Mutational analysis of a nanobody designed against a HEPN domain protein

The target was a bacterial HEPN domain protein.

Target sequence: MSEQVEKWLLKAEHDLIVARNESKIEGAPTDVICFHCQQAVEKYLKAFLTHHQVDMRRTHNIAELLTLCIEKDRDFEELKKRRIYELTIYAVQVRYPDDFYIPSPEETTEALTMAEYTRAFVMRKLS

Starting nanobody, numbered sequentially along the chain: EVQLVESGGGVVQPGGSLRLSCVASRITFPPLVMAWYRQTPGNQRDWLATIIIDGFSKYADSVKGRFTVSRDNAKNTVYLQMNSLRPEDTALYYCRDLINEYWGQGTLVTVSS

Predicted complex (target, then binder):
């Protein structure tokens, strides 16, 4: 496993650790939790693409990264079926009229589930 | 390449209603965050409303209570229901995919007696 792949995995692990820890705290900011879930998923996909030396310079979101992953390994269709690309909502700052909405507890639980599933999926592919 | 096509514009009397549609085609993934804007000649496009894939929406103060945004995810279509229309609502109306930053071509709404 290359040094660059290990760097992506480390950064993804840090995001997921933060998301898990904050999710255990009553009243924690759900927008921050969901943001870290989105960041973790993005970095796990980048680790996979880096491992396979795929050019991802023209990618800007999870959907684009996932398309490249599917082209490389069709098993990634499972992540598309689980709608992990919807996590991109939590990274986008909508300019009008307010900055952001607050995710519900249900949305937060789903974001964590998507991130944990993606982690397990990618780690298995890299093993 | 994503394509956004607005429709439903037309001429209506003050106090009337119109429903605009925006259909997304040539897509691999459903549009996650969509917005409506309008533009009068010589001005920048003004934001009106945003809707996300789960139906959560927000509105500009100028249209709150008169306009309602909605979506049909099975058809990849977003709607703008415009009620109690006024002459100042006359504009070219656009939809936009905020994630990928695509614009539609616009549909003209004219409110006049």
């Amino acid at each position: 496993m290359s040094e660059q792949v290990e760097k992506w995995l480390l950064k993804a692990e840090h995001d997921l650790i933060v998301a898990r820890n904050e999710s255990k705290i009553e009243g924690a900011p759900t927008d921050v939790i969901c943001f870290h879930c989105q960041q973790a998923v993005e970095k796990y996909l980048k680790a996979f693409l880096t491992h396979h030396q795929v050019d991802m310079r023209r990618t800007h979101n999870i959907a684009e990264l996932l398309t490249l992953c599917i082209e490389k390994d069709r098993d990634f269709e499972e992540l598309k079926k689980r709608r992990i690309y919807e996590l991109t909502i939590y990274a986008v700052q909508v300019r009008y009229p307010d900055d952001f909405y607050i995710p519900s507890p249900e949305e937060t639980t789903e974001a964590l589930t998507m991130a944990e599933y993606t982690r397990a999926f990618v780690m298995r592919k890299l093993s | 390449e994503v394509q956004l096509v607005e429709s439903g514009g037309g001429v209506v009397q003050p106090g009337g209603s119109l429903r605009l549609s925006c259909v997304a085609s040539r897509i691999t993934f459903p549009p996650l965050v969509m917005a409506w804007y309008r533009q009068t000649p010589g001005n920048q496009r003004d934001w009106l409303a945003t809707i996300i894939i789960d139906g959560f929406s927000k509105y500009a103060d100028s249209v709150k209570g008169r306009f309602t945004v909605s979506r049909d995810n099975a058809k990849n279509t977003v709607y703008l229901q415009m009620n109690s229309l006024r002459p100042e609502d006359t504009a070219l109306y656009y939809c936009r995919d905020l994630i990928n930053e695509y614009w539609g071509q616009g549909t003209l709404v004219t409110v006049s007696s």

All structures and binding effects described here were computed rather than measured, and the predictions may be mistaken.

Trial 1. Mutating Ile99 to Ser in the nanobody's CDR3 made it far less likely to bind, by the model. The isoleucine had rested against target Thr88 and Val92, whereas the serine variant could not be placed reliably on the target. A small polar side chain probably left this largely nonpolar patch uncovered. The starting design remained the parent, the best design so far and the basis of the next trial.

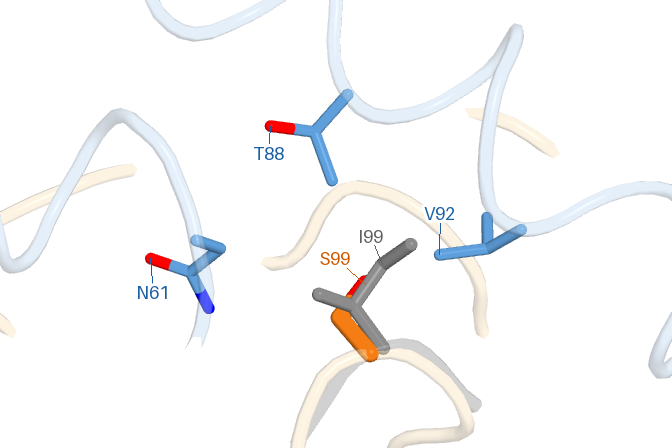
Ile99 to Ser near target Asn61, Thr88 and Val92, with the old side chain in gray, the new one in orange and target residues in blue. Only one of the repeated predictions is pictured each time, with dashes for its possible hydrogen bonds; the discussion ignores those that don't recur across predictions.

Trial 2. With Val33 to Tyr in CDR1 and Leu98 to Arg in CDR3, predicted affinity increased. Val33 had only grazed target Ile89, but the tyrosine lay against target Ile89, Val92, Gln93 and Asp99 and hydrogen-bonded to that aspartate. Leu98 had made no consistent contact, while the arginine packed against target Tyr96 and formed a salt bridge with the same aspartate. Both longer side chains appeared to reach unused surface, although their contributions could not be separated. The double mutant became the parent.

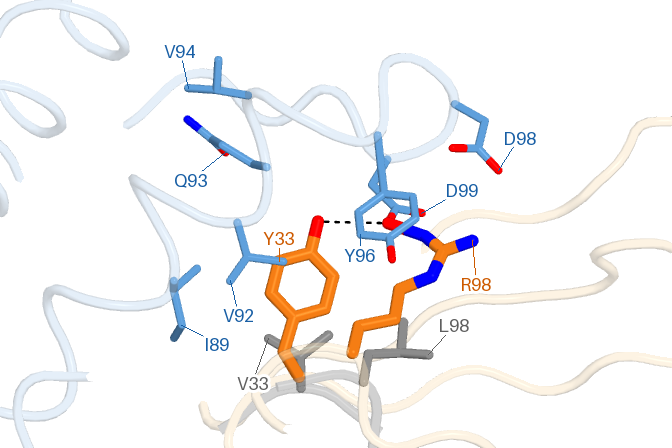
Val33 to Tyr and Leu98 to Arg, with target Ile89, Val92, Gln93, Tyr96 and Asp99.

Trial 3. Arg98 to Phe together with Ile99 to Lys lowered predicted affinity sharply, and no dependable binding mode emerged. Phenylalanine could not reproduce the arginine's salt bridge to target Asp99, and lysine brought a charge to where isoleucine had touched target Asn61, Thr88 and Val92. Either mutation might have been responsible, and neither was kept.

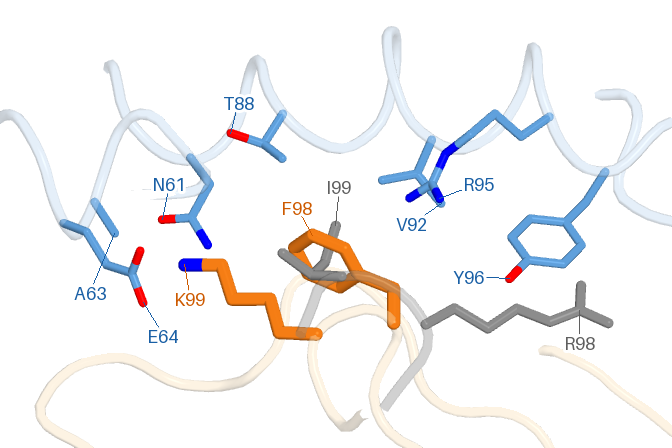
Arg98 to Phe and Ile99 to Lys laid onto the parent's pose, near target Asn61, Thr88, Val92 and Tyr96.

Trial 4. Thr50 to Val, in CDR2, gave a design that was more likely to bind, by the model. The threonine had both touched and hydrogen-bonded to target Asp99; valine, similar in shape but lacking the hydroxyl, kept only the packing. Nearby, binder Ile53 gained contact with target Glu86, binder Asp54 with target Tyr101, and binder Phe56 with target Asp99, although some contacts outside this loop were lost. A better seating of CDR2 may have outweighed the missing hydrogen bond. Val50 was carried forward.

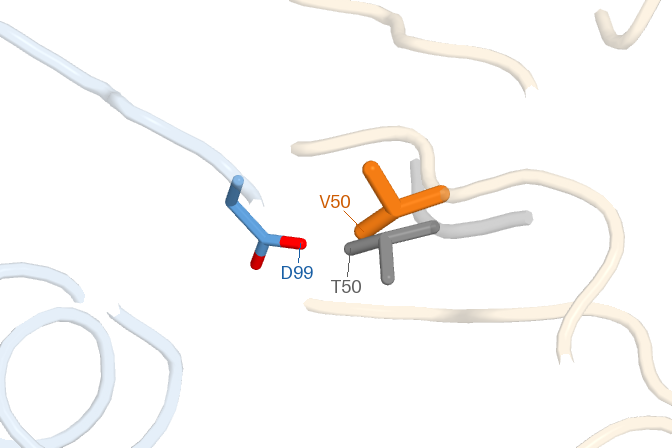
Thr50 to Val beside target Asp99.

Trial 5. Predicted affinity fell steeply when Ile52 to Trp was combined with Ile53 to Val in CDR2. The tryptophan retained contact with target Ile89 and Tyr101, reached target Asp99 and hydrogen-bonded to target Gln93, while the valine scarcely met target Glu86. Binder Asp54, however, lost its hold on target Tyr101, and binder Phe56 left target Asp99. The bulky indole may have gained its contacts by displacing its neighbours. The parent was retained.

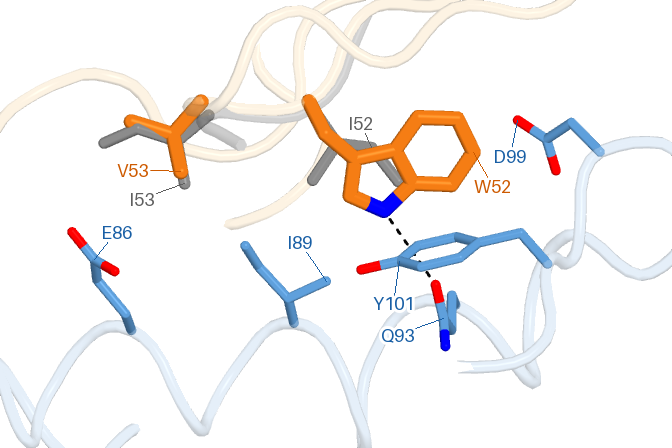
Ile52 to Trp and Ile53 to Val, with target Glu86, Ile89, Gln93, Asp99 and Tyr101.

Trial 6. Ile53 to Glu left the nanobody much less likely to bind, by the model, and was discarded. Isoleucine had packed against target Glu86. The glutamate found a salt bridge with target Arg83 but also set its negative charge close to Glu86. The nanobody shifted, separating binder Val50 from target Asp99, and binder Ile52 and Asp54 from target Tyr101. The new ion pair apparently could not compensate for the repulsion and lost packing.

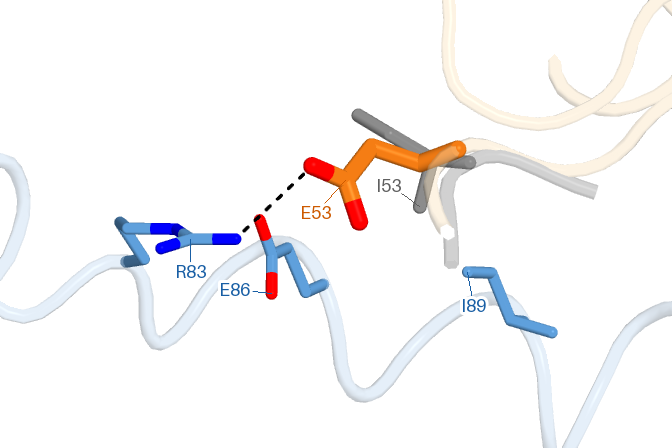
Ile53 to Glu, with target Arg83, Glu86 and Ile89.

Trial 7. Asp54 to Tyr and Ile99 to Phe together produced a large decrease in predicted affinity. At position 54, packing and a hydrogen bond moved from target Tyr101 to target Glu86. The phenylalanine kept target Thr88, exchanged target Val92 for Ile89, and made a backbone hydrogen bond to target Arg95. Binder Tyr33 meanwhile lost target Ile89 and Gln93, which suggested that one or both new rings had disturbed the centre of the interface. The pair was dropped.

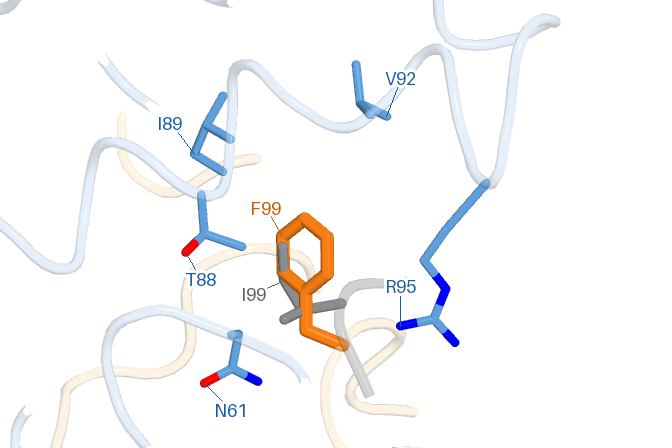
Ile99 to Phe, with target Thr88, Ile89, Val92 and Arg95.

Trial 8. Ile53 to Val alone left predicted affinity essentially unchanged. The valine still lay against target Glu86 and also touched target Ile89, so a smaller branched, nonpolar residue seemed sufficient. This pointed to Trp52, alone or in combination, as the source of the decrease in trial 5. The parent kept Ile53.

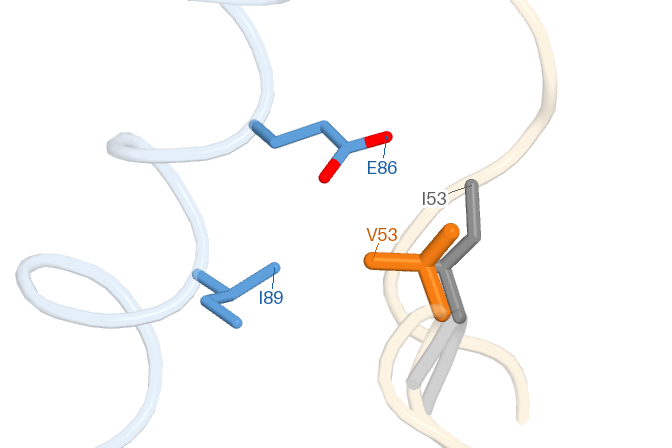
Ile53 to Val beside target Glu86 and Ile89.

Trial 9. After mutation of Phe56 to Tyr in CDR2, the design was less likely to bind, by the model. Phenylalanine had spanned target Asp99 and Tyr101, but tyrosine kept only the latter. Binder Tyr33 and Ile52 also lost target Ile89, and binder Asp54 stopped packing on target Tyr101, despite some new contacts elsewhere. The added hydroxyl found no hydrogen-bond partner on the target and may have altered how the ring sat. Phe56 was retained.

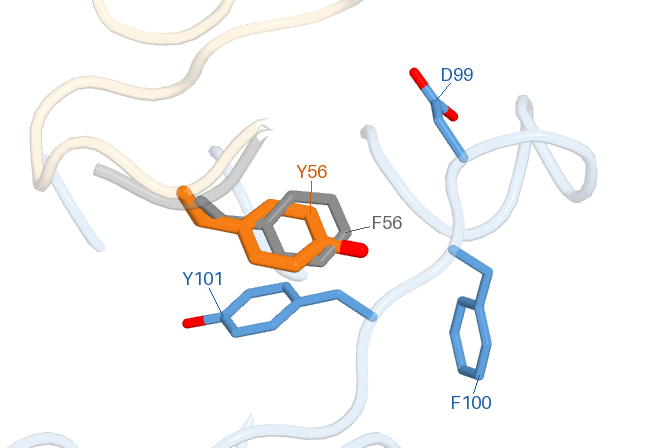
Phe56 to Tyr, with target Asp99, Phe100 and Tyr101.

Trial 10. Tyr33 to Arg greatly decreased predicted affinity. The arginine touched target Asp99 without forming a salt bridge, and it gave up both the tyrosine's hydrogen bond and its packing on target Ile89, Val92 and Gln93. Several CDR2 contacts disappeared as well. A flexible, charged side chain was presumably a poor substitute for a broad ring on this partly hydrophobic surface, even with an acid nearby. Tyr33 stayed.

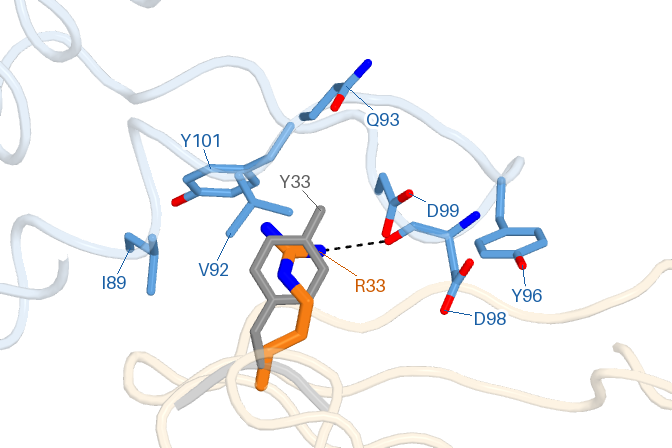
Tyr33 to Arg, with target Ile89, Val92, Gln93 and Asp99.

Trial 11. A variant carrying Ile53 to Asn and, in CDR3, Glu101 to Tyr was far less likely to bind, by the model. The asparagine hydrogen-bonded to target Glu86 and touched target Ile89, and the tyrosine hydrogen-bonded to target Arg95, which the glutamate had only brushed. Against these gains, binder Asp54 lost its packing on target Tyr101, and binder Phe56 on target Asp99. Loosening of CDR2 was a plausible cause, but it could not be assigned to either mutation. Neither was adopted.

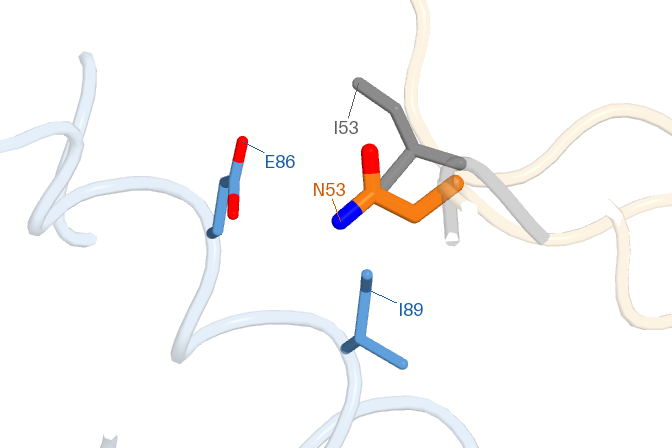
Ile53 to Asn beside target Glu86 and Ile89.

Trial 12. Reverting Arg98 to Leu caused a large drop in predicted affinity. The salt bridge to target Asp99 and the packing on target Tyr96 had both come from the arginine, and the leucine variant had no trustworthy placement. Since the starting design had docked with leucine here, the dependence on arginine may have been specific to a parent containing Tyr33 and Val50. Loss of the arginine could also have accounted for trial 3. Arg98 was kept.

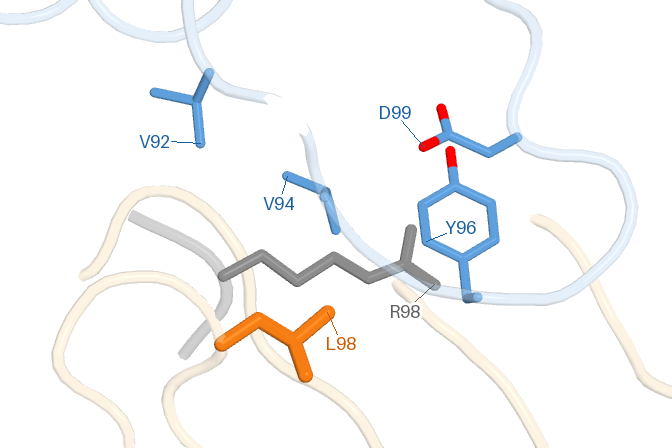
Arg98 to Leu, with target Val92, Tyr96 and Asp99.

Trial 13. Leu32 to Phe in CDR1, paired with Asp54 to Lys, decreased predicted affinity. The phenylalanine met the same target residues as leucine, namely Tyr85, Glu86 and Ile89. The lysine removed a like-charge pairing with target Glu107 and formed salt bridges to target Glu86 and Glu110, but it approached the positive target Arg83 and abandoned target Tyr101. As in trial 7, replacing Asp54 cost the hydrogen bond to that tyrosine, though each time another mutation obscured the cause of the decrease. The parent was unchanged.

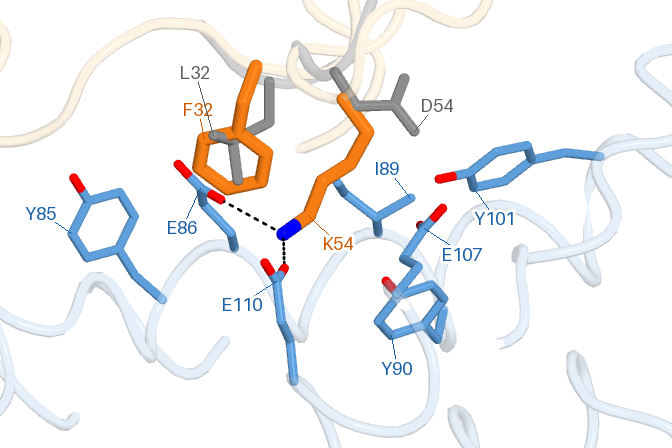
Leu32 to Phe and Asp54 to Lys, with target Tyr85, Glu86, Ile89, Tyr101, Glu107 and Glu110.

Trial 14. Shortening Ile99 to Val increased predicted affinity. Valine preserved the packing on target Thr88 and Val92 and added target Asn61, while binder Leu32 lost contact with target Ile89. These small changes explained the gain only in part. Taken with the serine, lysine and phenylalanine variants, the result suggested a site suited to a compact, branched, nonpolar side chain. This design became the parent.

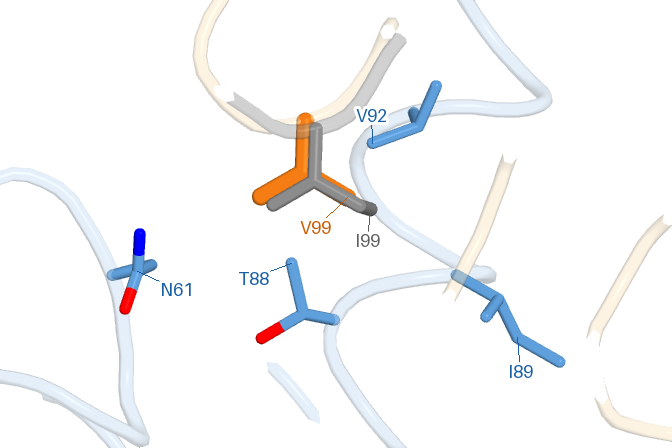
Ile99 to Val, with target Asn61, Thr88, Ile89 and Val92.

Trial 15. With Ile53 to Val and Ser57 to Thr, both in CDR2, the nanobody was about as likely to bind as the parent, by the model. Valine took over the contact with target Glu86, and neither serine nor threonine at position 57 engaged the target consistently. The mutations were not carried forward.

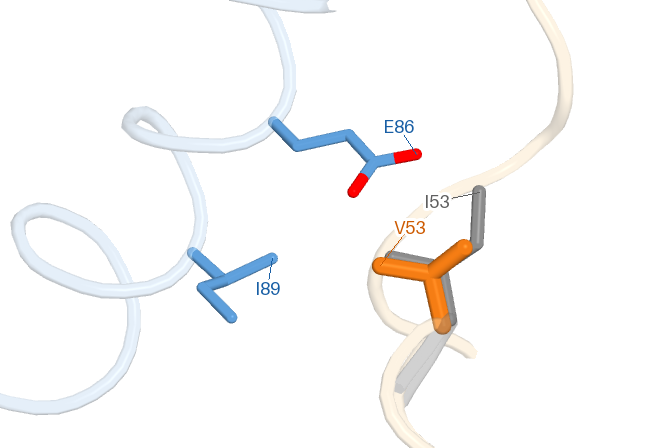
Ile53 to Val, with target Glu86 and Ile89.

Trial 16. Ile53 to Val, tested singly on the Val99 parent, made no appreciable difference to predicted affinity. Both residues packed on target Glu86, so isoleucine's extra carbon again seemed dispensable. The result also implied that Thr57 had been close to neutral in trial 15. Ile53 remained in place.

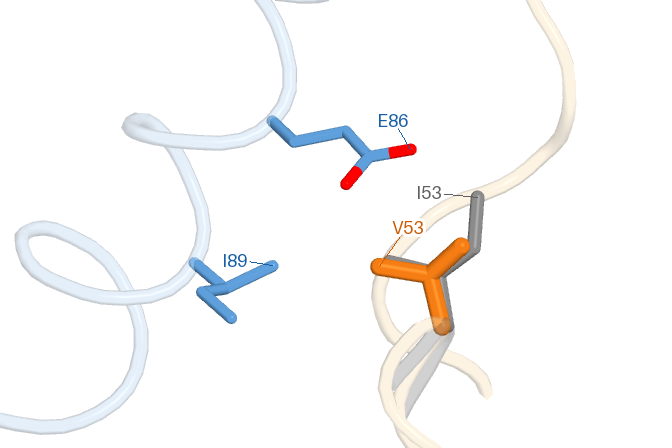
Ile53 to Val next to target Glu86 and Ile89.

Trial 17. Phe56 to Ile made the design much less likely to bind, by the model. Isoleucine still touched target Tyr101 but no longer reached target Asp99. Binder Asp54 lost both its packing and its hydrogen bond with target Tyr101, and binder Lys58 lost its hydrogen bond to the backbone of target Asp98. Together with trial 9, this suggested that the position needed a flat, unsubstituted ring rather than hydrophobicity alone. The mutation was rejected.

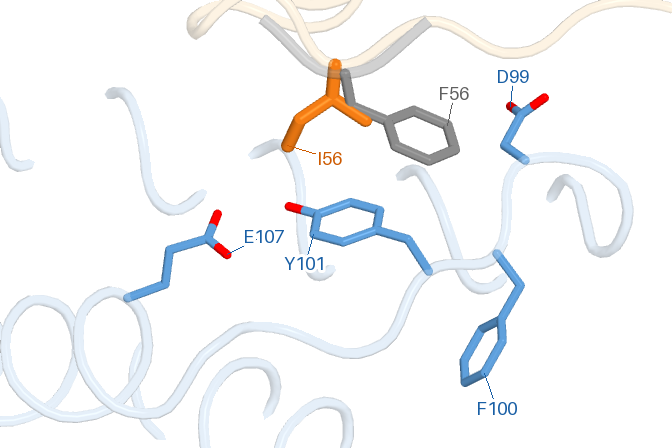
Phe56 to Ile, with target Asp99, Phe100, Tyr101 and Glu107.

Trial 18. Predicted affinity held roughly steady with Thr28 to Val in CDR1 and Glu101 to Asp. Either residue at position 28 only skimmed target Lys80. Glu101 had formed a salt bridge with target Arg95 in this parent, whereas the shorter aspartate merely grazed target Tyr96. Binder Arg98 lost a backbone hydrogen bond to target Arg95, and binder Arg96 gained a hydrogen bond to target Tyr96. The salt bridge therefore seemed minor or replaceable. The parent was retained.

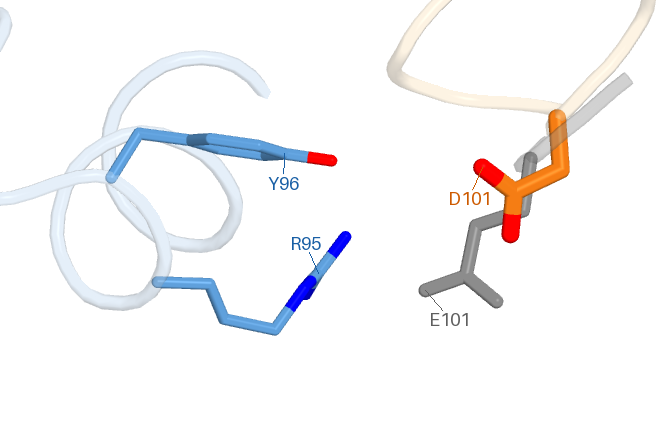
Glu101 to Asp, with target Arg95 and Tyr96.

Trial 19. Thr28 to Asp had no clear effect on predicted affinity and was not adopted. Like the threonine, the aspartate made only marginal contact with target Lys80, and no salt bridge formed despite the opposite charges. Position 28 probably lay too far toward the rim to matter.

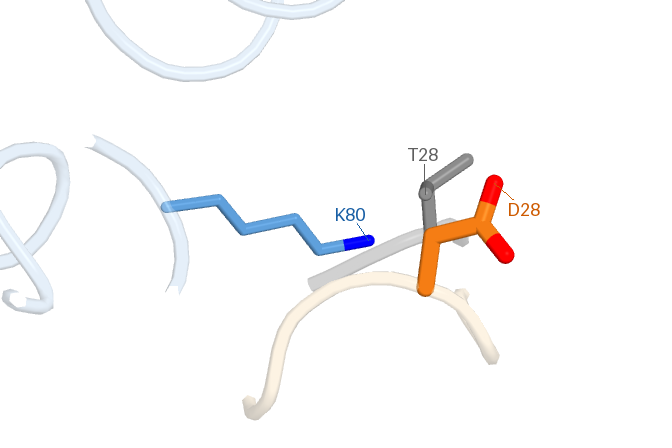
Thr28 to Asp near target Lys80.

The best design came from trial 14 and carried Val33 to Tyr, Thr50 to Val, Leu98 to Arg and Ile99 to Val. By the model, it was far more likely to bind than the starting nanobody, and its interface was predicted with confidence.

Final sequence: EVQLVESGGGVVQPGGSLRLSCVASRITFPPLYMAWYRQTPGNQRDWLAVIIIDGFSKYADSVKGRFTVSRDNAKNTVYLQMNSLRPEDTALYYCRDRVNEYWGQGTLVTVSS

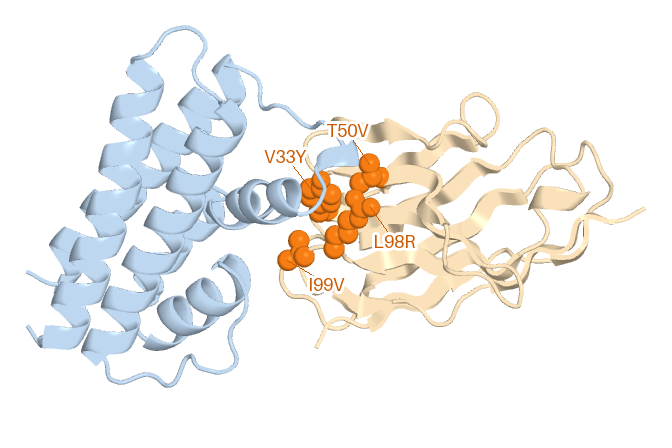
The whole final complex, with the target in pale blue, the nanobody in pale orange and the side chains that differ from the start as orange spheres.

The predictions favored a binder that covered the target's helical surface from Tyr85 to Gln93 and surrounded Asp99 of the target. Binder Tyr33 linked the two, with a ring on target Ile89, Val92 and Gln93 and a hydrogen bond to the aspartate, while binder Arg98 supplied the opposing charge and packed on target Tyr96. Beside target Thr88 and Val92, binder position 99 did best with a small, branched, nonpolar residue. Binder Phe29, Pro30 and Leu32 covered target Tyr85 in both the starting and final designs, although their individual importance was not established.

In CDR2, the predictions favored valine over threonine at position 50, isoleucine or valine at 53, and phenylalanine at 56, spanning target Asp99 and Tyr101. Ile52 and Asp54 also held that tyrosine, and no variant replacing either matched its parent, although each carried a second mutation. Binder positions 28 and 57 tolerated the substitutions tried, and 101 tolerated a shorter acid.

The changes to avoid were serine at binder position 99, arginine at 33, glutamate at 53, tyrosine or isoleucine at 56, loss of Arg98, and probably tryptophan at 52. New hydrogen bonds and salt bridges did not raise predicted affinity when they came with a loss of CDR2 packing around target Asp99 and Tyr101.